Mutating a minibinder against acyl-CoA thioesterase I

The target is acyl-CoA thioesterase I from Pseudomonadota: MSRLRLLLFAMLLLAGCHDSARLALLPPGSPVLAFGDSITFGSGAAPGEDYPARLAAISGWQVHNAGIPGDTADAAQARIDAAIAQTRPALVIVEIGGNDFLRRRPEAAVKDDLRAIVRAIRQSGSQVVLVAVPRLSLIGAATGRLPDSAIYAELAKEERLPLVEGVLAAILSDPTLKADPIHPNAGGYRKLADGIAEQLRRSGLLNKP

The starting binder has 72 residues: SFRERFDRKFGPDEEQLFLLFEEFRDLFEANKDDPEGYRRAERFAKRILRPYVEERGHPFEDALEALREFLR

Predicted complex (target, then binder):
């Protein structure tokens, strides 16, 4: 059996995806797009205290903040191609859905919008990581019961994506980490950046410290 | 309309409070055929509503009256 068969087998293993999907390491300076709503934008904290800025400090990546306060998944779908073209990212981190849940959009419709976003990102040649968002509600925020919407785990399995699971839900369930019922404070954004970085390390995108 | 009276009472910047009223309506609807569940939902809604509106400078009784009007 030739070395060619071993190389082809190794290439197939590298192309194989599982929950710890082996993604290509991004060196410092790599362009990364943080694509989301007010929680990507950094509402509730001062400039530089948002998760994209903290992630840039952790990673050495060139992280572009494309958060739009109030954005929904369908509005985000409408702008993803332009955001990719402007930044030409090696990785897009998607954090969308909270405003849809507050407005009680059907979760199936939100999942369809997210799928379209993910597929547009992959078609551009970028890697993608999904951030699970709780079924955001004001009652849930007040009671500390904000489970992730199941659509993120479903979509991550179906599209074979790395998923940052439970991190945002835990932050929004902790009143000491929030500036208001639905937005993290500076400490909350630090924990969000740390949780995202941890998943990126597990996925092989980011080196260990 | 209710929304116009709501805006006059709480101001135009209370969209989150209006969303909270809609969440309470769903909770009460889910319990409409369970009188004990409905009473638990009422106590629960009051526990959430009071601190929420008082931190924002609204009297609890005004918010409670508005919620009752909304649910009619």
């Amino acid at each position: 059996m030739s070395r060619l068969r071993l190389l082809l087998f190794a290439m197939l293993l590298l192309a194989g995806c599982h929950d710890s999907a082996r993604l290509a390491l991004l060196p410092p300076g790599s362009p990364v797009l943080a694509f989301g709503d007010s929680i990507t934008f950094g509402s509730g904290a001062a400039p530089g205290e948002d998760y994209p800025a903290r992630l840039a400090a952790i990673s050495g990546w060139q992280v572009h903040n494309a958060g739009i306060p109030g954005d929904t998944a369908d509005a985000a779908q409408a702008r993803i191609d332009a955001a990719i073209a402007q930044t030409r990212p090696a990785l897009v981190i998607v954090e969308i859905g909270g405003n849809d849940f507050l407005r009680r959009r059907p979760e199936a419709a939100v999942k369809d919008d997210l799928r379209a976003i993910v597929r547009a990102i992959r078609q551009s040649g970028s890697q993608v990581v999904l951030v699970a968002v709780p079924r955001l509600s004001l009652i849930g925020a007040a009671t500390g019961r904000l489970p992730d919407s199941a659509i993120y785990a479903e979509l991550a399995k179906e599209e074979r994506l790395p998923l940052v699971e439970g991190v945002l839900a835990a932050i929004l369930s902790d009143p000491t980490l929030k500036a208001d019922p639905i937005h993290p404070n500076a400490g909350g954004y630090r924990k969000l950046a740390d949780g995202i970085a941890e998943q990126l390390r597990r996925s092989g995108l980011l080196n260990k410290p | 309309s209710f929304r116009e009276r709501f805006d006059r009472k709480f101001g135009p910047d209370e969209e989150q409070l209006f969303l909270l009223f809609e969440e309470f309506r769903d909770l009460f609807e889910a319990n409409k055929d369970d009188p004990e569940g409905y009473r638990r939902a009422e106590r629960f809604a009051k526990r959430i509503l009071r601190p929420y509106v008082e931190e924002r400078g609204h009297p609890f009784e005004d918010a409670l009256e508005a919620l009752r009007e909304f649910l009619r």

All structures and binding changes here are computed, not measured.

The starting binder is the first template, the best design so far on which each variant is built. Its Glu14 lies in a loop without steady target contact, while Ile48 in helix 3 rests against the target's Ile139 and Ala142. With Glu14Asp/Ile48Val, would the predicted complex be more or less stable? Less stable. The variant cannot be placed reliably on the target. Shortening Ile48 may loosen a hydrophobic contact, though the loop mutation could contribute.

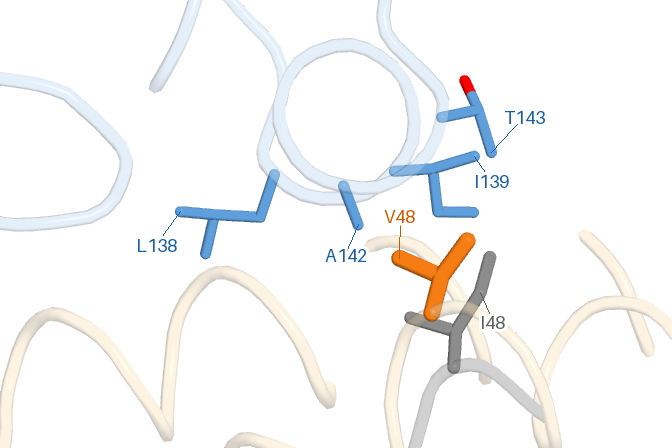
Ile48Val overlaid on the template's pose near target Leu138, Ile139, Ala142 and Thr143, with the old side chain gray, the new one orange and target residues blue. Here and below, any dashes link polar atoms that lie close in one sampled model; the text goes by what most predictions agree on, which may be fewer bonds.

In binder helix 2, Glu23 lies along target Ser137, Leu138 and Ile139, hydrogen bonding to the backbone of the last two, and Phe24 also meets Ile139. Is Glu23Asp/Phe24Asn predicted to weaken the interaction? Yes, it is, and no dependable binding arrangement emerges. Aspartate may be too short to reach that backbone, and asparagine offers a polar amide where a ring covered a hydrophobic side chain.

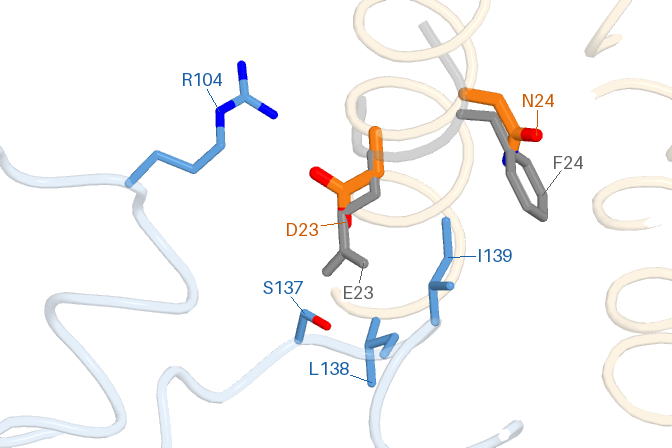
Glu23Asp/Phe24Asn overlaid on the template's pose near target Arg104, Ser137, Leu138 and Ile139.

The binder's Leu19 grazes target Leu102 and Leu138, and its Leu20 sits against Leu138. Should Leu19Ala/Leu20Glu go into an affinity-maturation round? No; it seems to undermine predicted binding. The new contacts are uncertain, but alanine offers less hydrophobic surface, and burying a glutamate beside the target's leucine would probably be costly.

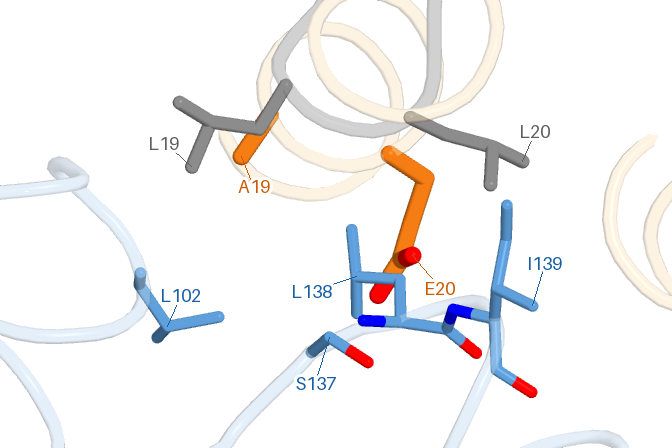
Leu19Ala/Leu20Glu overlaid on the template's pose near target Leu102, Ser137, Leu138 and Ile139.

Binder Glu22 forms a salt bridge with target Arg104, and binder Ile48 contacts Ile139 and Ala142. What would you expect Glu22Ile/Ile48Leu to do to the strength of binding? Probably weaken it, according to the prediction, which leaves the binder's position unsettled. Isoleucine cannot form a salt bridge, and leucine's different branching may fit less well at position 48.

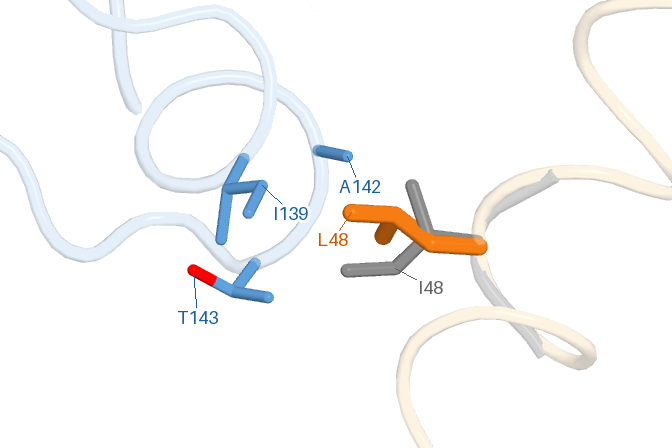
Ile48Leu overlaid on the template's pose near target Ile139, Ala142 and Thr143.

The binder's neighboring Glu22 and Glu23 hold the target's Arg104 and its Leu138 and Ile139 backbone, respectively. Would you rate Glu22Tyr/Glu23Leu as positive, negative or null for predicted affinity? Negative, most likely. No trustworthy complex results. Both carboxylates disappear, and the added hydrophobic surface presumably cannot replace their charge pairing and hydrogen bonds.

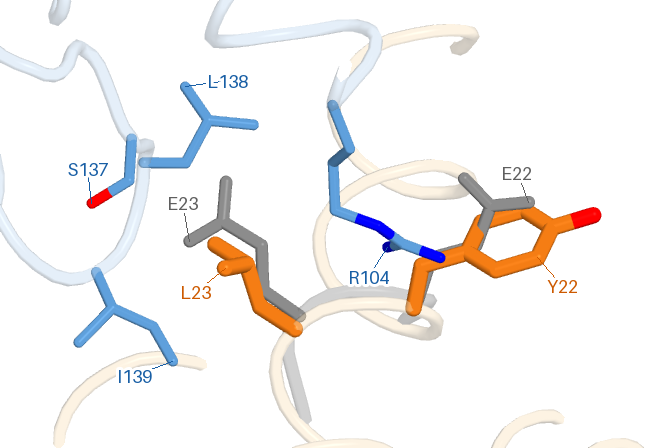
Glu22Tyr/Glu23Leu overlaid on the template's pose near target Arg104, Ser137, Leu138 and Ile139.

In binder helix 3, Phe44 presses against target Ile139 and Thr143, and Tyr52 against target Pro181. Does Phe44Leu/Tyr52Phe weaken predicted binding? No, it strengthens it greatly, and this variant becomes the template. Leu44 only brushes Thr143, while Phe52 keeps the proline contact. A smaller residue at 44 may relieve crowding, and a ring without a hydroxyl may suit the nonpolar proline, but this variant cannot separate the two effects.

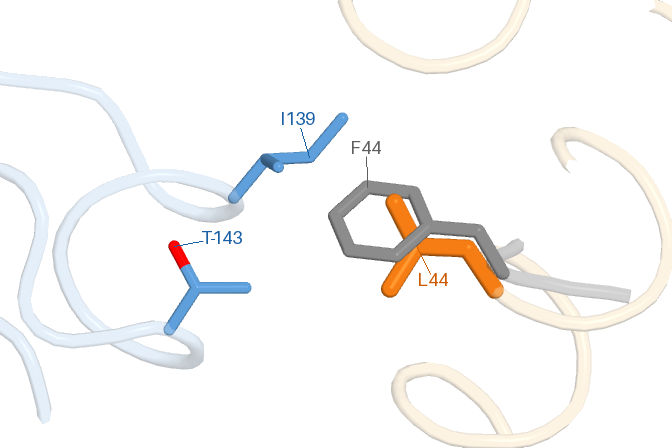
Phe44Leu beside target Ile139 and Thr143.

Gln16 in binder helix 2 leans on target Ile182, whereas Arg40 in helix 3 has no lasting contact with the target. With Gln16Leu/Arg40Glu, would the modelled complex be more or less stable? More stable, so both mutations join the template. Leu16 still meets Ile182, Glu40 makes no steady contact, and binder Leu27 now settles against target Ile139. Leucine is plausibly a better partner for isoleucine than a polar amide is, although the charge reversal at 40 may help indirectly.

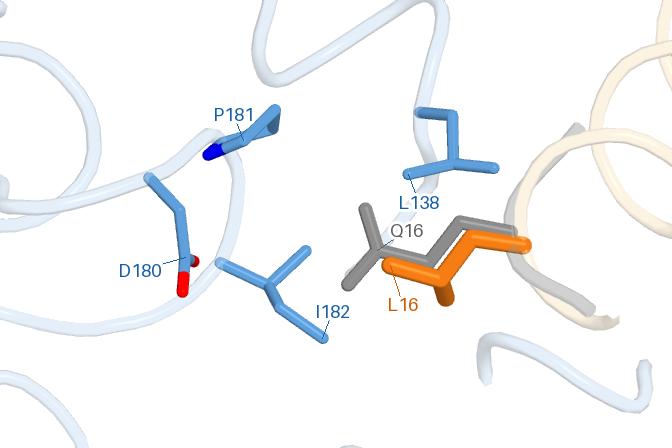
Gln16Leu beside target Leu138, Asp180, Pro181 and Ile182.

Binder Leu20 touches target Leu138, and binder Glu23 hydrogen bonds to the backbone of Leu138 and Ile139. Does Leu20Thr/Glu23Tyr weaken the computed interaction? Yes, severely, and the binder has no well-defined placement. Threonine probably covers Leu138 less well, and a bulky tyrosine is unlikely to reproduce the way a carboxylate accepts hydrogen bonds from successive backbone amides.

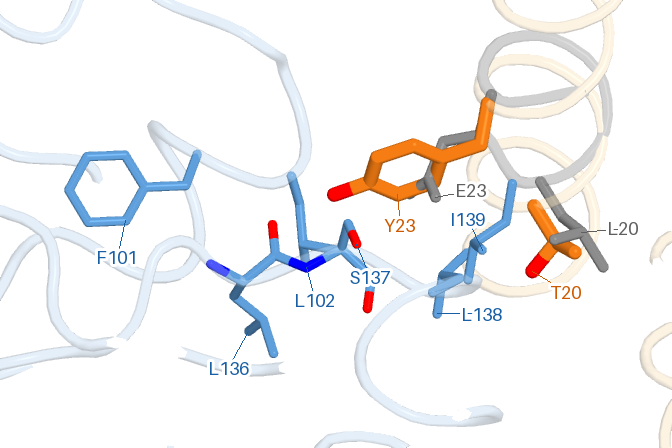
Leu20Thr/Glu23Tyr overlaid on the template's pose near target Leu102, Ser137, Leu138 and Ile139.

One helical turn beyond Glu23 and its backbone hydrogen bonds, the binder's Asp26 pairs with target Arg104. Should Glu23Asp/Asp26Ser be taken into affinity maturation? No; it seems to undermine predicted binding badly. The geometry is too uncertain to assign new contacts. Serine gives up the charge at 26, while aspartate keeps the charge at 23 but may lack the necessary reach.

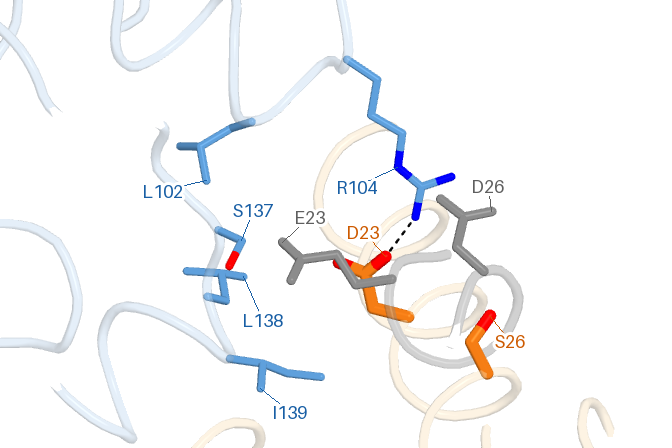
Glu23Asp/Asp26Ser beside target Arg104, Ser137, Leu138 and Ile139.

The binder's Leu16 and Leu27 rest on the target's Ile182 and Ile139, respectively. What, if anything, would you expect Leu16Tyr/Leu27Met to do to modelled binding? Probably weaken it. Tyr16 and Met27 keep the same partners, so the contacts alone do not explain the decline. Compact leucines may simply fit better than a large ring or a more flexible chain.

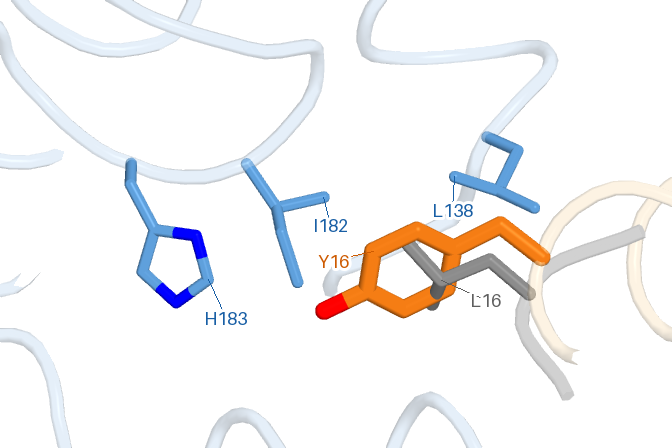
Leu16Tyr beside target Leu138, Ile182 and His183.

Binder Leu19 lightly touches target Leu102, Arg103 and Leu138, while binder Glu22 pairs with Arg104. Is Leu19Gln/Glu22Leu positive, negative or null for computed affinity? Strongly negative, most likely. Gln19 lies against Leu102 and gains a hydrogen bond to its backbone, but Leu22 merely skims Arg104. The new bond apparently cannot offset the lost charge, the cost of taking an amide out of water, or both.

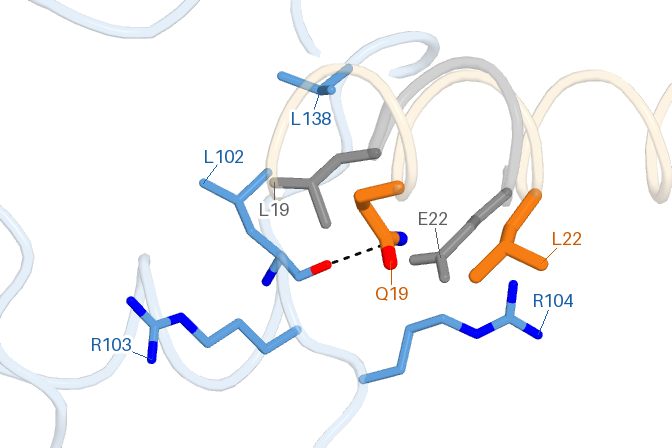
Leu19Gln/Glu22Leu beside target Leu102, Arg103, Arg104 and Leu138.

Pro12 sits in a binder loop with no regular target partner, and binder Phe52 covers target Pro181. Does Pro12Ser/Phe52Leu weaken predicted binding? Yes, by a lot. Ser12 also lacks a partner, and Leu52 hardly reaches Pro181. Aromatic rings stack well against proline, so losing this one is a likely cause, though serine could also make the loop more mobile.

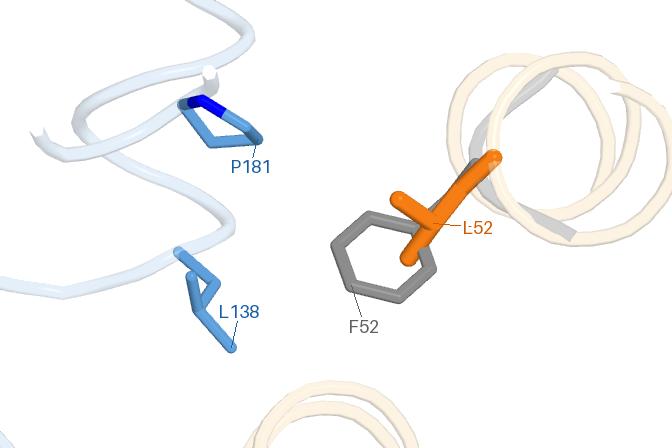
Phe52Leu beside target Leu138 and Pro181.

The binder's Leu20 sits against target Leu138, and its Leu44 makes only glancing contact with Ile139 and Thr143. If Leu20Met/Leu44Phe went into the binder, would the computed complex be more or less stable? Much less stable, with no reliable docking position. Restoring phenylalanine may crowd the interface, and flexible methionine may cover Leu138 less snugly.

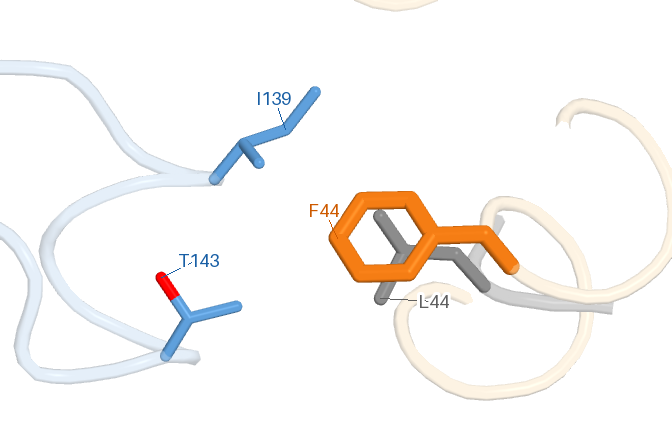
Leu44Phe beside target Ile139 and Thr143.

Early in helix 2, binder Glu15 just reaches target Arg103, and farther along Asp26 forms its salt bridge with target Arg104. Does Glu15Leu/Asp26Leu weaken the predicted interaction? Yes, it weakens it sharply, and the new contacts cannot be trusted. Removing two acids that face arginines probably costs electrostatic attraction, which leucine cannot supply.

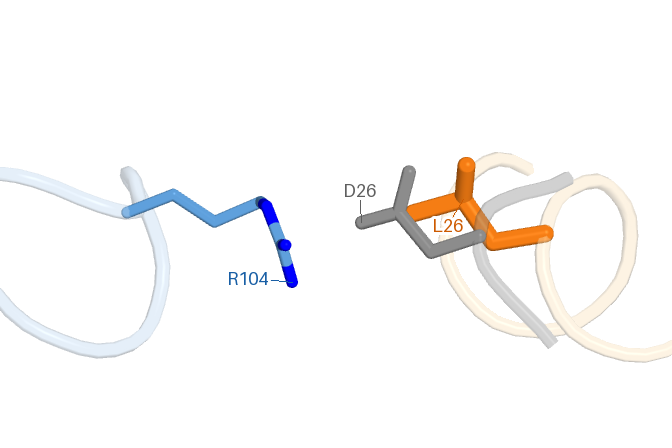
Asp26Leu beside target Arg104.

In binder helix 3, Leu44 brushes target Ile139 and Thr143, while Arg50 has no steady target contact. Does Leu44Phe/Arg50Tyr belong in an affinity-maturation round? No; it seems to reduce modelled binding. Phe44 makes fuller contact with both target residues and Tyr50 finds no partner, but binder Leu27 loses its hold on Ile139. The ring may compete with Leu27 for that surface, which would fit all three variants that change position 44, although each carries a second mutation.

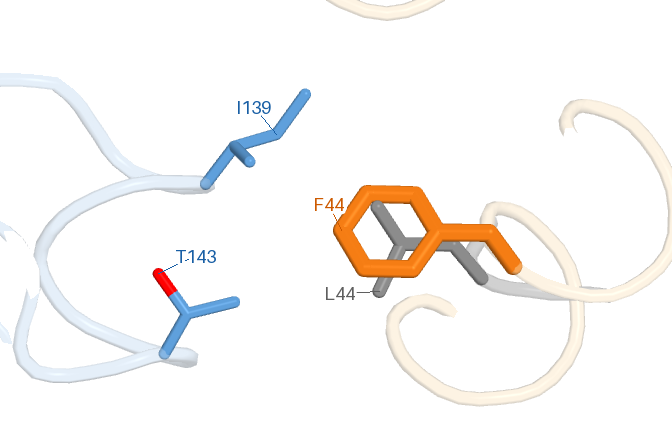
Leu44Phe with target Ile139 and Thr143.

Binder Glu15 grazes target Arg103, and binder Leu16 lies against Ile182. What would you expect Glu15Val/Leu16Arg to do to binding strength? Probably weaken it greatly, the prediction says. Val15 has no steady contact, and Arg16 still meets Ile182. Elsewhere, binder Glu22 and Arg25 part from target Arg104, and binder Phe52 leaves Pro181. A more positive binder facing the target's arginines, with a charge beside hydrophobic Ile182, may shift across the whole site.

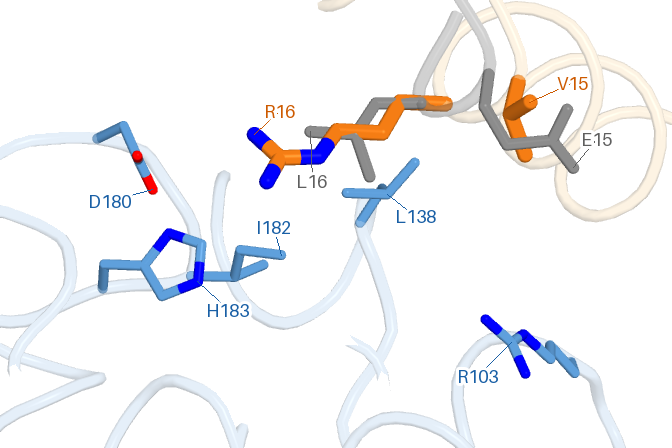
Glu15Val/Leu16Arg beside target Arg103, Leu138, Asp180, Ile182 and His183.

The binder's Leu19 skims target Leu102, Arg103 and Leu138, and its Leu27 rests on Ile139. Would you rate Leu19Ile/Leu27Val as positive, negative or null for predicted affinity? Null, most likely, and the template stays. Ile19 sits more firmly on Leu138, Val27 scarcely reaches Ile139, and binder Glu22 loses its salt bridge to target Arg104. The gain and the losses may cancel, or that bridge may be dispensable while the negative charge remains nearby.

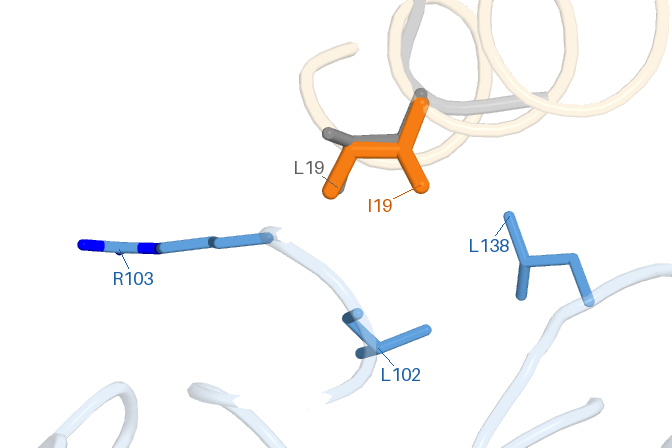
Leu19Ile beside target Leu102, Arg103 and Leu138.

In the template, Glu22 pairs with target Arg104 and Phe52 lies over target Pro181. Does Glu22Lys/Phe52Leu weaken computed binding? Yes, drastically. Lys22 only grazes target Arg103, and Leu52 has no steady partner. Binder Leu16 gains contact with target Leu138, but binder Leu27 leaves Ile139 and binder Arg25 moves away from Arg104. Charge repulsion and the missing aromatic ring could each disturb the fit.

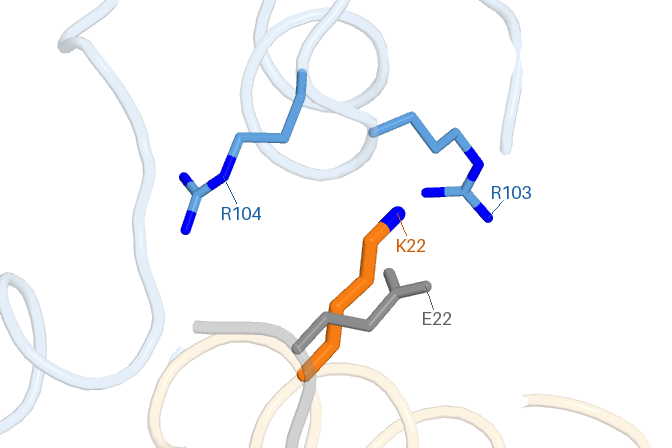
Glu22Lys beside target Arg103 and Arg104.

The best design overall carries Gln16Leu/Arg40Glu/Phe44Leu/Tyr52Phe. It is predicted to bind far better than the starting binder, and its interface is modelled with confidence.

Its sequence is: SFRERFDRKFGPDEELLFLLFEEFRDLFEANKDDPEGYREAERLAKRILRPFVEERGHPFEDALEALREFLR

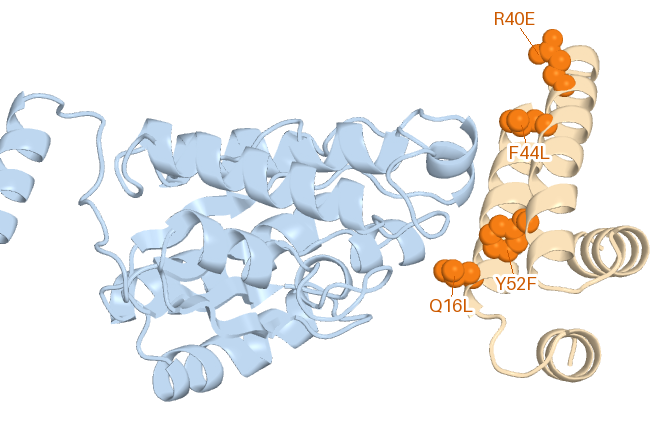
The whole final complex, with the target pale blue, the binder pale orange and side chains that differ from the start as orange spheres.

Because the mutations come in pairs, the preference at any single position is an inference. The predictions favor a hydrophobic binder face, with Leu16 on target Ile182, Leu20 on Leu138, and Phe24, Leu27 and Ile48 around Ile139. They also favor an aromatic Phe52 over target Pro181, and leucine over phenylalanine at binder position 44, despite its lighter contact. Positions 19 and 27 tolerate a joint change to other branched hydrophobic residues.

Among polar contacts, the predictions favor the full length of binder Glu23 for the backbone of target Leu138 and Ile139, and acids at binder positions 22 and 26 facing target Arg104. They disfavor shortening or replacing Glu23, removing or reversing those negative charges, putting polar or charged side chains on the hydrophobic face, and giving up the ring at 52.